Biochemist: The target is the glycine cleavage system H protein of Clostridium botulinum. Its modelled site spans helices, strands and loops, mixing acidic side chains with hydrophobic patches, and the binder is a nanobody.

The target sequence is: MKVLNNLLYTGDHEWVRVEDNKAYIGISDCAQRMLSDIVFVELPEVDDEIAKGETFATIESVKAASDSYMPVSGTIVEINEELEDNPAALNEDPYGSWIAAIEMSDKSELEELIKPEVYEKICEELDKEA

The starting nanobody is: QVQLVESGGGVVQPGRSLRLSCAASGFTFSVYNMGWYRQAPGKQRELVARILVLGTVRNYADSVKGRFTISRDNSKNTMYLQMNSLKPEDTAVYYCAAGPSMKSEEQVDHWGQGTQVTVSS

This is the structural model for those sequences.
Amino acid sequence: MKVLNNLLYTGDHEWVRVEDNKAYIGISDCAQRMLSDIVFVELPEVDDEIAKGETFATIESVKAASDSYMPVSGTIVEINEELEDNPAALNEDPYGSWIAAIEMSDKSELEELIKPEVYEKICEELDKEA
Amino acid sequence: QVQLVESGGGVVQPGRSLRLSCAASGFTFSVYNMGWYRQAPGKQRELVARILVLGTVRNYADSVKGRFTISRDNSKNTMYLQMNSLKPEDTAVYYCAAGPSMKSEEQVDHWGQGTQVTVSS
């Protein structure tokens, strides 16, 4: 189970990579392991304005259908269209397979996200429970 | 063994308040997302509120927004639901739920036995 040190994380197991006022969003290695084989991703639309905590994508696996919630408020500026044809990329390379990029509207919301050190401990303990 | 034990249910008049508690044991509470589900007679079980591991992210069903407040105390392994301005339509069995993900019912690892809340005059 892999956790990258240059990202921020949510309790819902999304990752966020911050580049100035822009953020890339995906699901963690921990999340893809919990979901098993991912078979469908419903992406947002470019220019959608989505508030923190609202659904921005839906991920379907052989095990469950799961909404992904916006980790910080923003406007969708890019979507990863490859996930429509190859949703298994989220299983194979979760950190290379971002789902959407946003222009953040409130950067102070980043302070509520989980730092890599804390997130790694959460994932390690969950793995022991499995 | 994992246990989730709900308490605080009862019979109350409309407009009154109740506070539910869920005491957890047998797993590492602080790394689990938690939620309250409810099931009214003849209805599907529905998520009422959920709270993530750090306690800072909370989500509510539209029907309870502004009236219910979820919280957790990781030092006591306890989750709470403060239910204000109760209505007859809030009548249901309320279940404590725990999972590494609280995005869908299928991802819940542990369920409590439920506590009955009845709102009637």

How do they meet?

Structural biologist: The structures and binding outcomes here are all computer predictions, not measurements. Numbering runs sequentially along each chain, without an antibody scheme. In the binder's CDR1, T28, V31 and Y32 lie along the target helix bearing I122, E125, L126 and E129. In CDR2, R50 forms a salt bridge with target D12, and L54 rests on target I114. In CDR3, P100 sits against target M34 and L126, while K103 pairs with target E14.

Biochemist: If I drop F27H+V31M from the panel, do I miss a better binder?

Structural biologist: No, predicted binding declines. Binder F27 only grazes target E129, but V31 nestles against target I122, E125 and L126. A longer methionine may fit poorly there, though the variant has no reliable pose and the two mutations can't be separated.

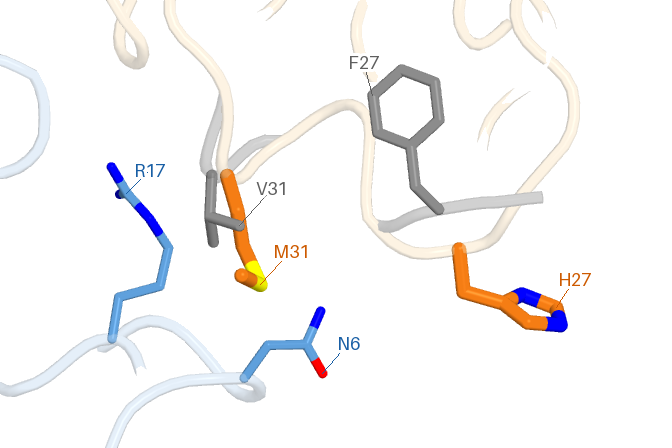
F27H+V31M near target N6 and R17, with the old binder overlaid, old side chains gray, new ones orange and target residues blue. In every panel, a dashed line is a polar contact in that particular model; some don't hold up in repeat predictions, and the text doesn't count them.

Biochemist: Is T28Y+N33S good or bad news for binding?

Structural biologist: Bad news: predicted binding suffers. Binder T28 hydrogen-bonds to target E125 and E129, and binder N33 to the backbone of target G11. A bulky tyrosine and a shorter serine may miss those partners, but their placement is uncertain.

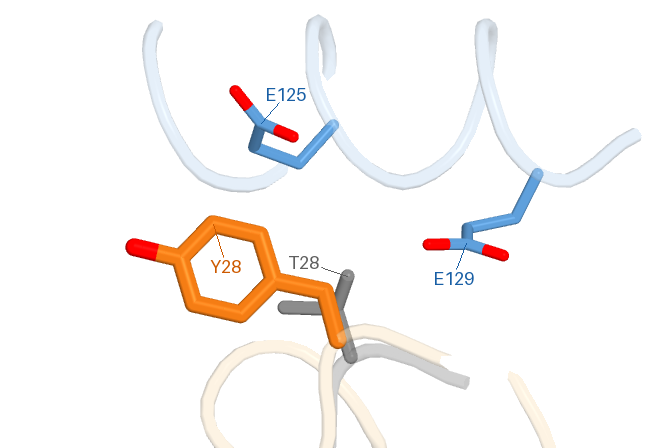
T28Y beside target E125 and E129.

Biochemist: What does Y32A+V53Y+Q107V do to affinity?

Structural biologist: Predicted affinity falls sharply. Alanine removes the binder ring that lies against target L126 and E129. Binder V53 only brushes target G11, I114 and I122, and binder Q107 skims target L35, A64 and S66. Lost packing or crowding by the new tyrosine could contribute, but no dependable structure settles it.

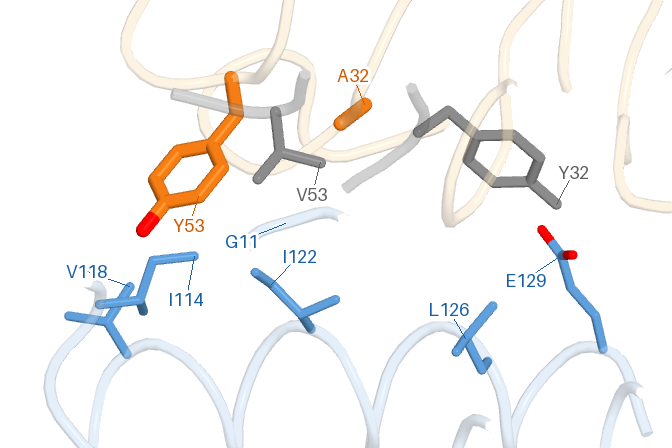
Y32A+V53Y among target G11, I114, I122, L126 and E129.

Biochemist: Would skipping V53Y+P100N+K103Y cost me a better binder?

Structural biologist: No, it is predicted to bind far worse, with no clear pose. Besides enlarging binder V53, it replaces the proline whose backbone hydrogen-bonds to target H13 and removes the charge that pairs with target E14. Any of these could matter.

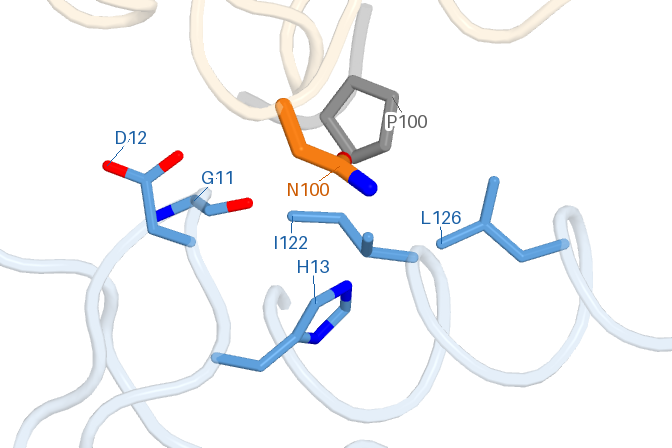
P100N near target H13, I122 and L126, with the old binder overlaid.

Biochemist: What's the news on P100V+K103R?

Structural biologist: Neutral: computed binding is about the same. Binder V100 keeps the packing against target M34 and L126 but loses the bond to H13. Binder R103 keeps the salt bridge to target E14, adds one to D12, and gains hydrogen bonds to D67 and Y69. Gains and losses may cancel, and the start remains the best design so far.

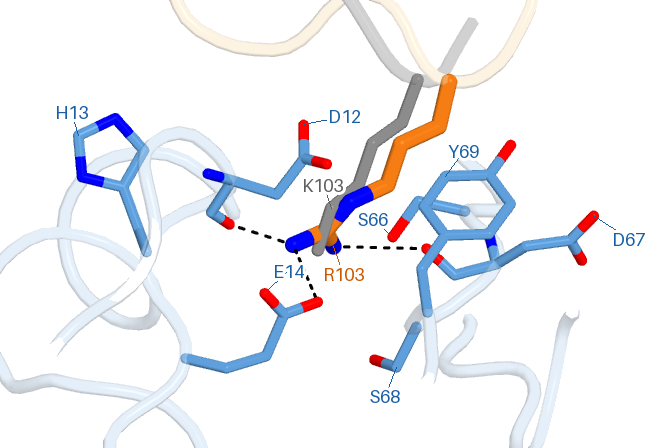
K103R among target D12, E14, D67 and Y69.

Biochemist: How does Y32N+K103R affect affinity?

Structural biologist: Predicted affinity decreases. The binder gives up its aromatic contact with target L126 and E129. Arginine preserves the charge that suits target E14, but without a trustworthy pose I can't say it still gets there.

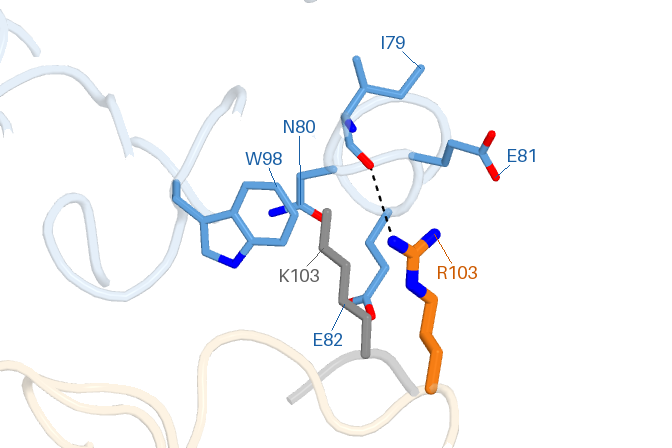
K103R near target E81, E82 and W98, with the old binder overlaid.

Biochemist: Suppose I leave out F27Y+S104Y. Am I missing an improvement?

Structural biologist: No, modelled binding weakens. Both original binder residues are peripheral, F27 near target E129 and S104 near target A64 and A65. Such light contacts don't explain the decline, and the tyrosines can't be placed reliably.

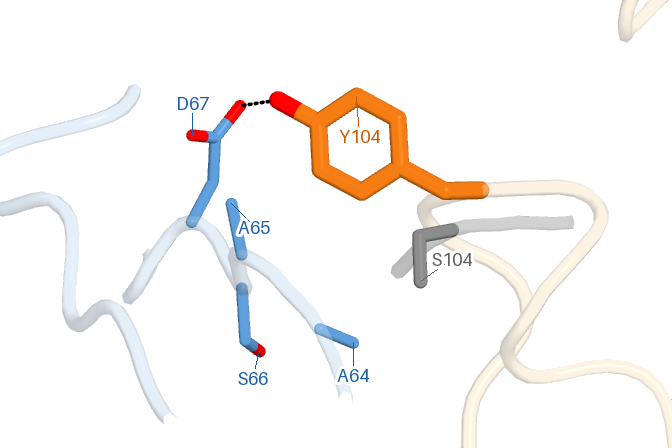
S104Y beside target A64, A65, S66 and D67.

Biochemist: Is T28R+N59Q good news or bad?

Structural biologist: Neither: predicted binding is about level, though the nanobody sits differently. Binder residue 28 leaves target E125 and E129 to hydrogen-bond with the backbone of target N6 and V18. Binder residue 59 loses its faint contact with target G53. So an arginine introduced beside glutamates need not pair with them.

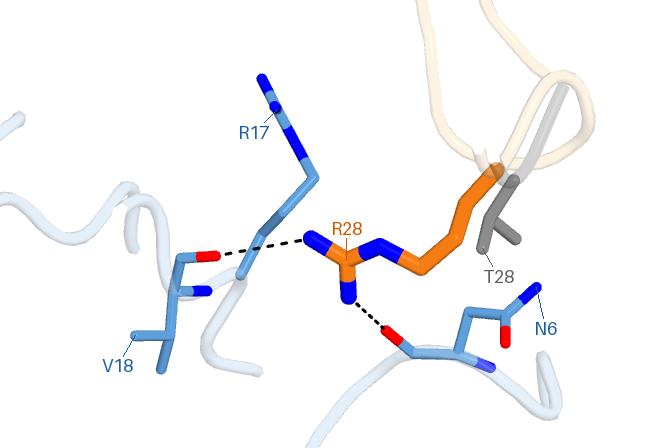
T28R near target N6, R17 and V18, with the old binder overlaid.

Biochemist: Assess the effect of K103Y+Q107H on affinity.

Structural biologist: Expected affinity drops. Tyrosine cannot reproduce the salt bridge from binder K103 to target E14, while binder Q107 has only glancing contacts to lose. Size may matter as well as charge, but the new arrangement is unresolved.

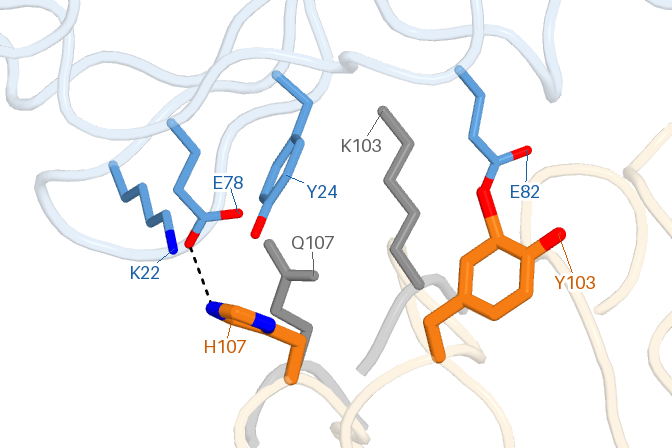
K103Y+Q107H near target K22, Y24, E78 and E82, with the old binder overlaid.

Biochemist: If I cut T56N+K103H, do I lose a better binder?

Structural biologist: Yes, keep it: it is predicted to bind far better and becomes the best design so far. Binder N56 hydrogen-bonds to the backbone of target E112, which threonine hardly reaches. Binder H103 gives up the salt bridge to target E14 but keeps the D12 backbone bond, adding bonds to S66 and the D67 backbone. The amide and imidazole seem to suit these polar groups, though neither earns the credit alone. Both carry forward.

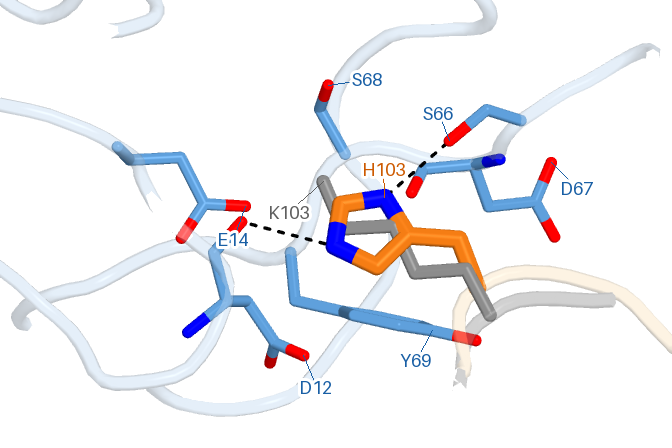
K103H among target D12, E14, S66, D67 and Y69.

Biochemist: On that background, what's the news for Y32N+N56T+H103I?

Structural biologist: Neutral: predicted binding is similar, but in another pose. Binder residue 32 moves from target L126 and E129 to the fringe of R17 and E19. Binder residue 56 trades target E112 for bonds to E92 and D93, and binder I103 lies against target E82. That says little about their fit at the original site, and none is kept.

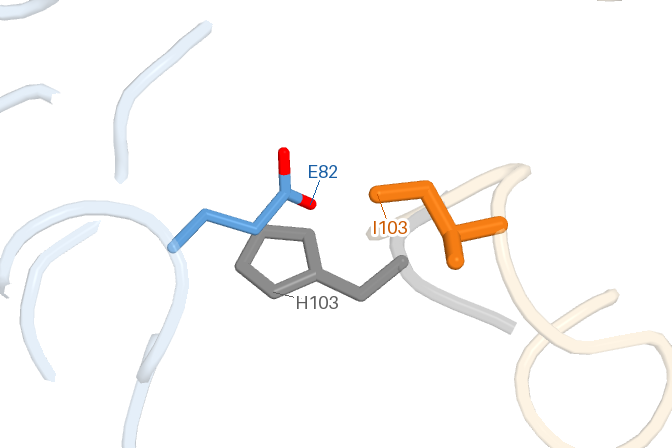
H103I near target E82, with the old binder overlaid.

Biochemist: What happens to affinity with T28H+V53Y?

Structural biologist: Computed affinity falls steeply, with no convincing pose. The binder loses the threonine that hydrogen-bonds to target E129 and gains a large ring where valine skirts target G11, I114 and I122. Every variant containing V53Y fares far worse, which suggests limited room, although that mutation never appears alone.

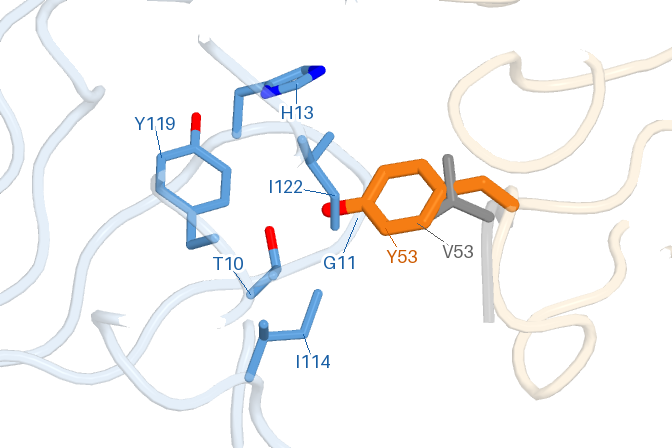
V53Y among target G11, H13, I114, Y119 and I122.

Biochemist: Would dropping N56Y+H103Y mean overlooking a better binder?

Structural biologist: No, predicted binding is much weaker. Binder N56 bonds to target E112, and binder H103 to target D12, S66 and D67. Tyrosines may be too large to reproduce those mostly backbone-directed bonds, though their positions are uncertain.

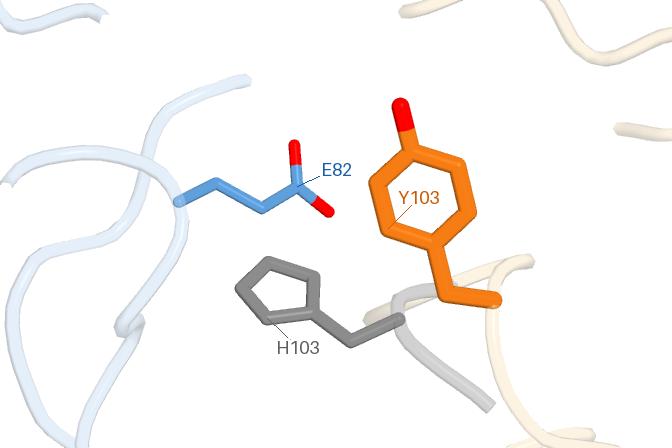
H103Y near target E82, with the old binder overlaid.

Biochemist: Does L54G+H103S+Q107E bring good news or bad?

Structural biologist: Neither: modelled binding holds about steady, so it isn't adopted. Glycine loses the leucine's contact with target I114, while binder V53 settles against target G11 and I122. Binder S103 keeps hydrogen bonds to target S66 and D67, though not D12, and binder E107 gains one to target S66. The new contacts may offset the lost ones.

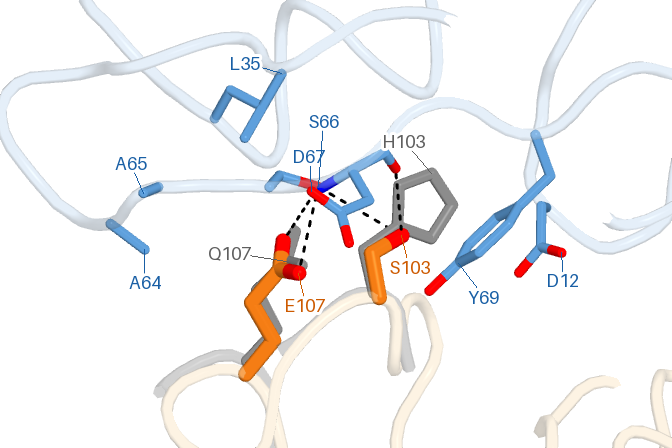
H103S+Q107E among target D12, L35, S66, D67 and Y69.

Biochemist: How does affinity respond to N56T+Q107L?

Structural biologist: Predicted affinity decreases. Binder L107 rests against target L35, K63 and A64, where glutamine makes little contact. But binder T56 loses the bond to target E112, and binder T28 and Y32 let go of target E129. Those losses plausibly outweigh the added packing.

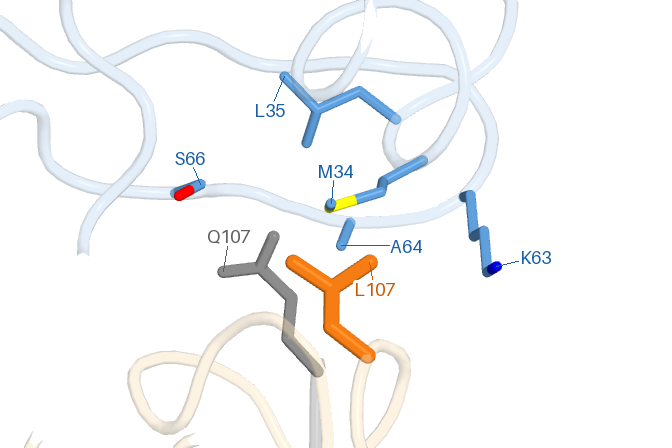
Q107L beside target M34, L35, K63 and A64.

Biochemist: If I set aside G55D+H103S+Q107L, am I passing up a better binder?

Structural biologist: Yes, it is predicted to bind better, and all three mutations enter the best design so far. Binder L107 lies against target K63 and A64, this time with binder N56 retained. Binder residue 55 has no stable contact before or after, and S103 only skims the target residues that histidine bonds to. Leucine's nonpolar packing may help, but the contacts don't fully explain the gain.

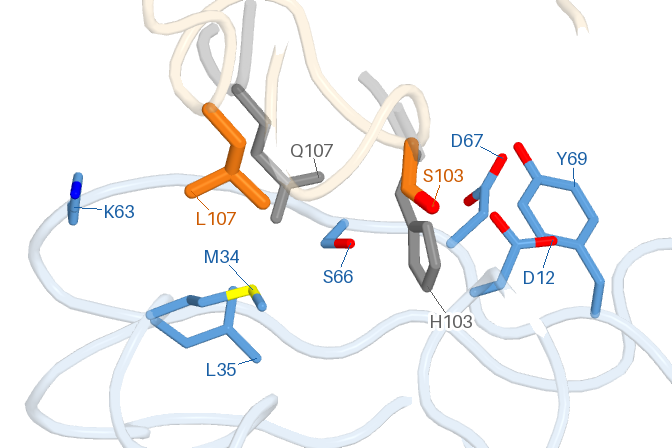
H103S+Q107L among target D12, L35, K63, S66, D67 and Y69.

Biochemist: From there, is Y32N+S103K good or bad news?

Structural biologist: Good news: predicted binding rises, and both mutations are kept. Binder N32 replaces ring packing against target L126 and E129 with a hydrogen bond to E129. Binder K103 reaches further than serine, restoring the salt bridge to target E14 and bonding to the D67 backbone. Earlier variants with Y32N show no gain, so its value may depend on the rest of the binder.

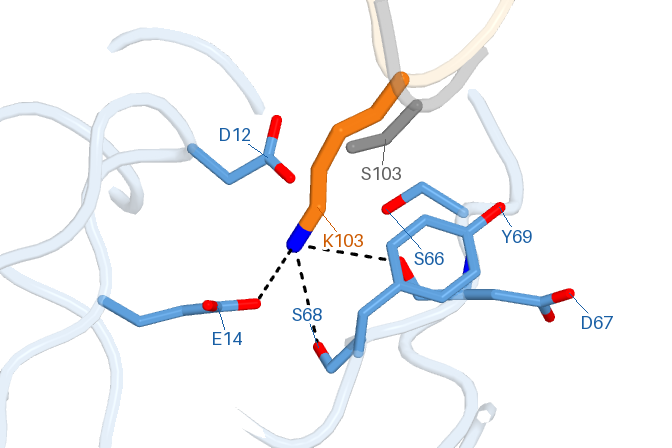
S103K among target D12, E14, S66 and D67.

Biochemist: Which design is best overall?

Structural biologist: That one, with predicted binding far better than the start and a confidently modelled interface. It carries Y32N+G55D+T56N+Q107L, with position 103 back to lysine.

Its sequence is: QVQLVESGGGVVQPGRSLRLSCAASGFTFSVNNMGWYRQAPGKQRELVARILVLDNVRNYADSVKGRFTISRDNSKNTMYLQMNSLKPEDTAVYYCAAGPSMKSEELVDHWGQGTQVTVSS

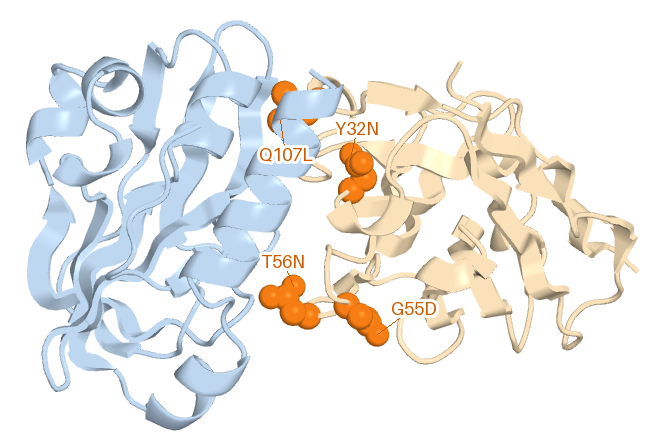
The final complex, with the target pale blue, the binder pale orange and side chains that differ from the start as orange spheres.

Biochemist: So what does this target want from a binder?

Structural biologist: The predictions favor compact hydrogen-bonding residues along the acidic helix, with binder T28 meeting target E125 and E129 and, in this background, binder N32 meeting target E129. Modest nonpolar side chains at binder V31, V53, L54 and P100 cover target M34, I114, I122 and L126. Binder N33, R50 and L52 hold the target loop at G11 and D12.

At binder 103, they favor a polar residue: lysine reaching target E14, or histidine bonding around S66 and D67, with serine tolerated. They also favor asparagine at binder 56, which can bond to the target E112 backbone, together with leucine at binder 107 against target L35, K63 and A64.

They disfavor variants that put aromatic rings at binder 28, or tyrosine at 53, 56, 103 or 104. Since every variant combines mutations, these preferences are inferences about combinations, and each is safest in the setting where it appears.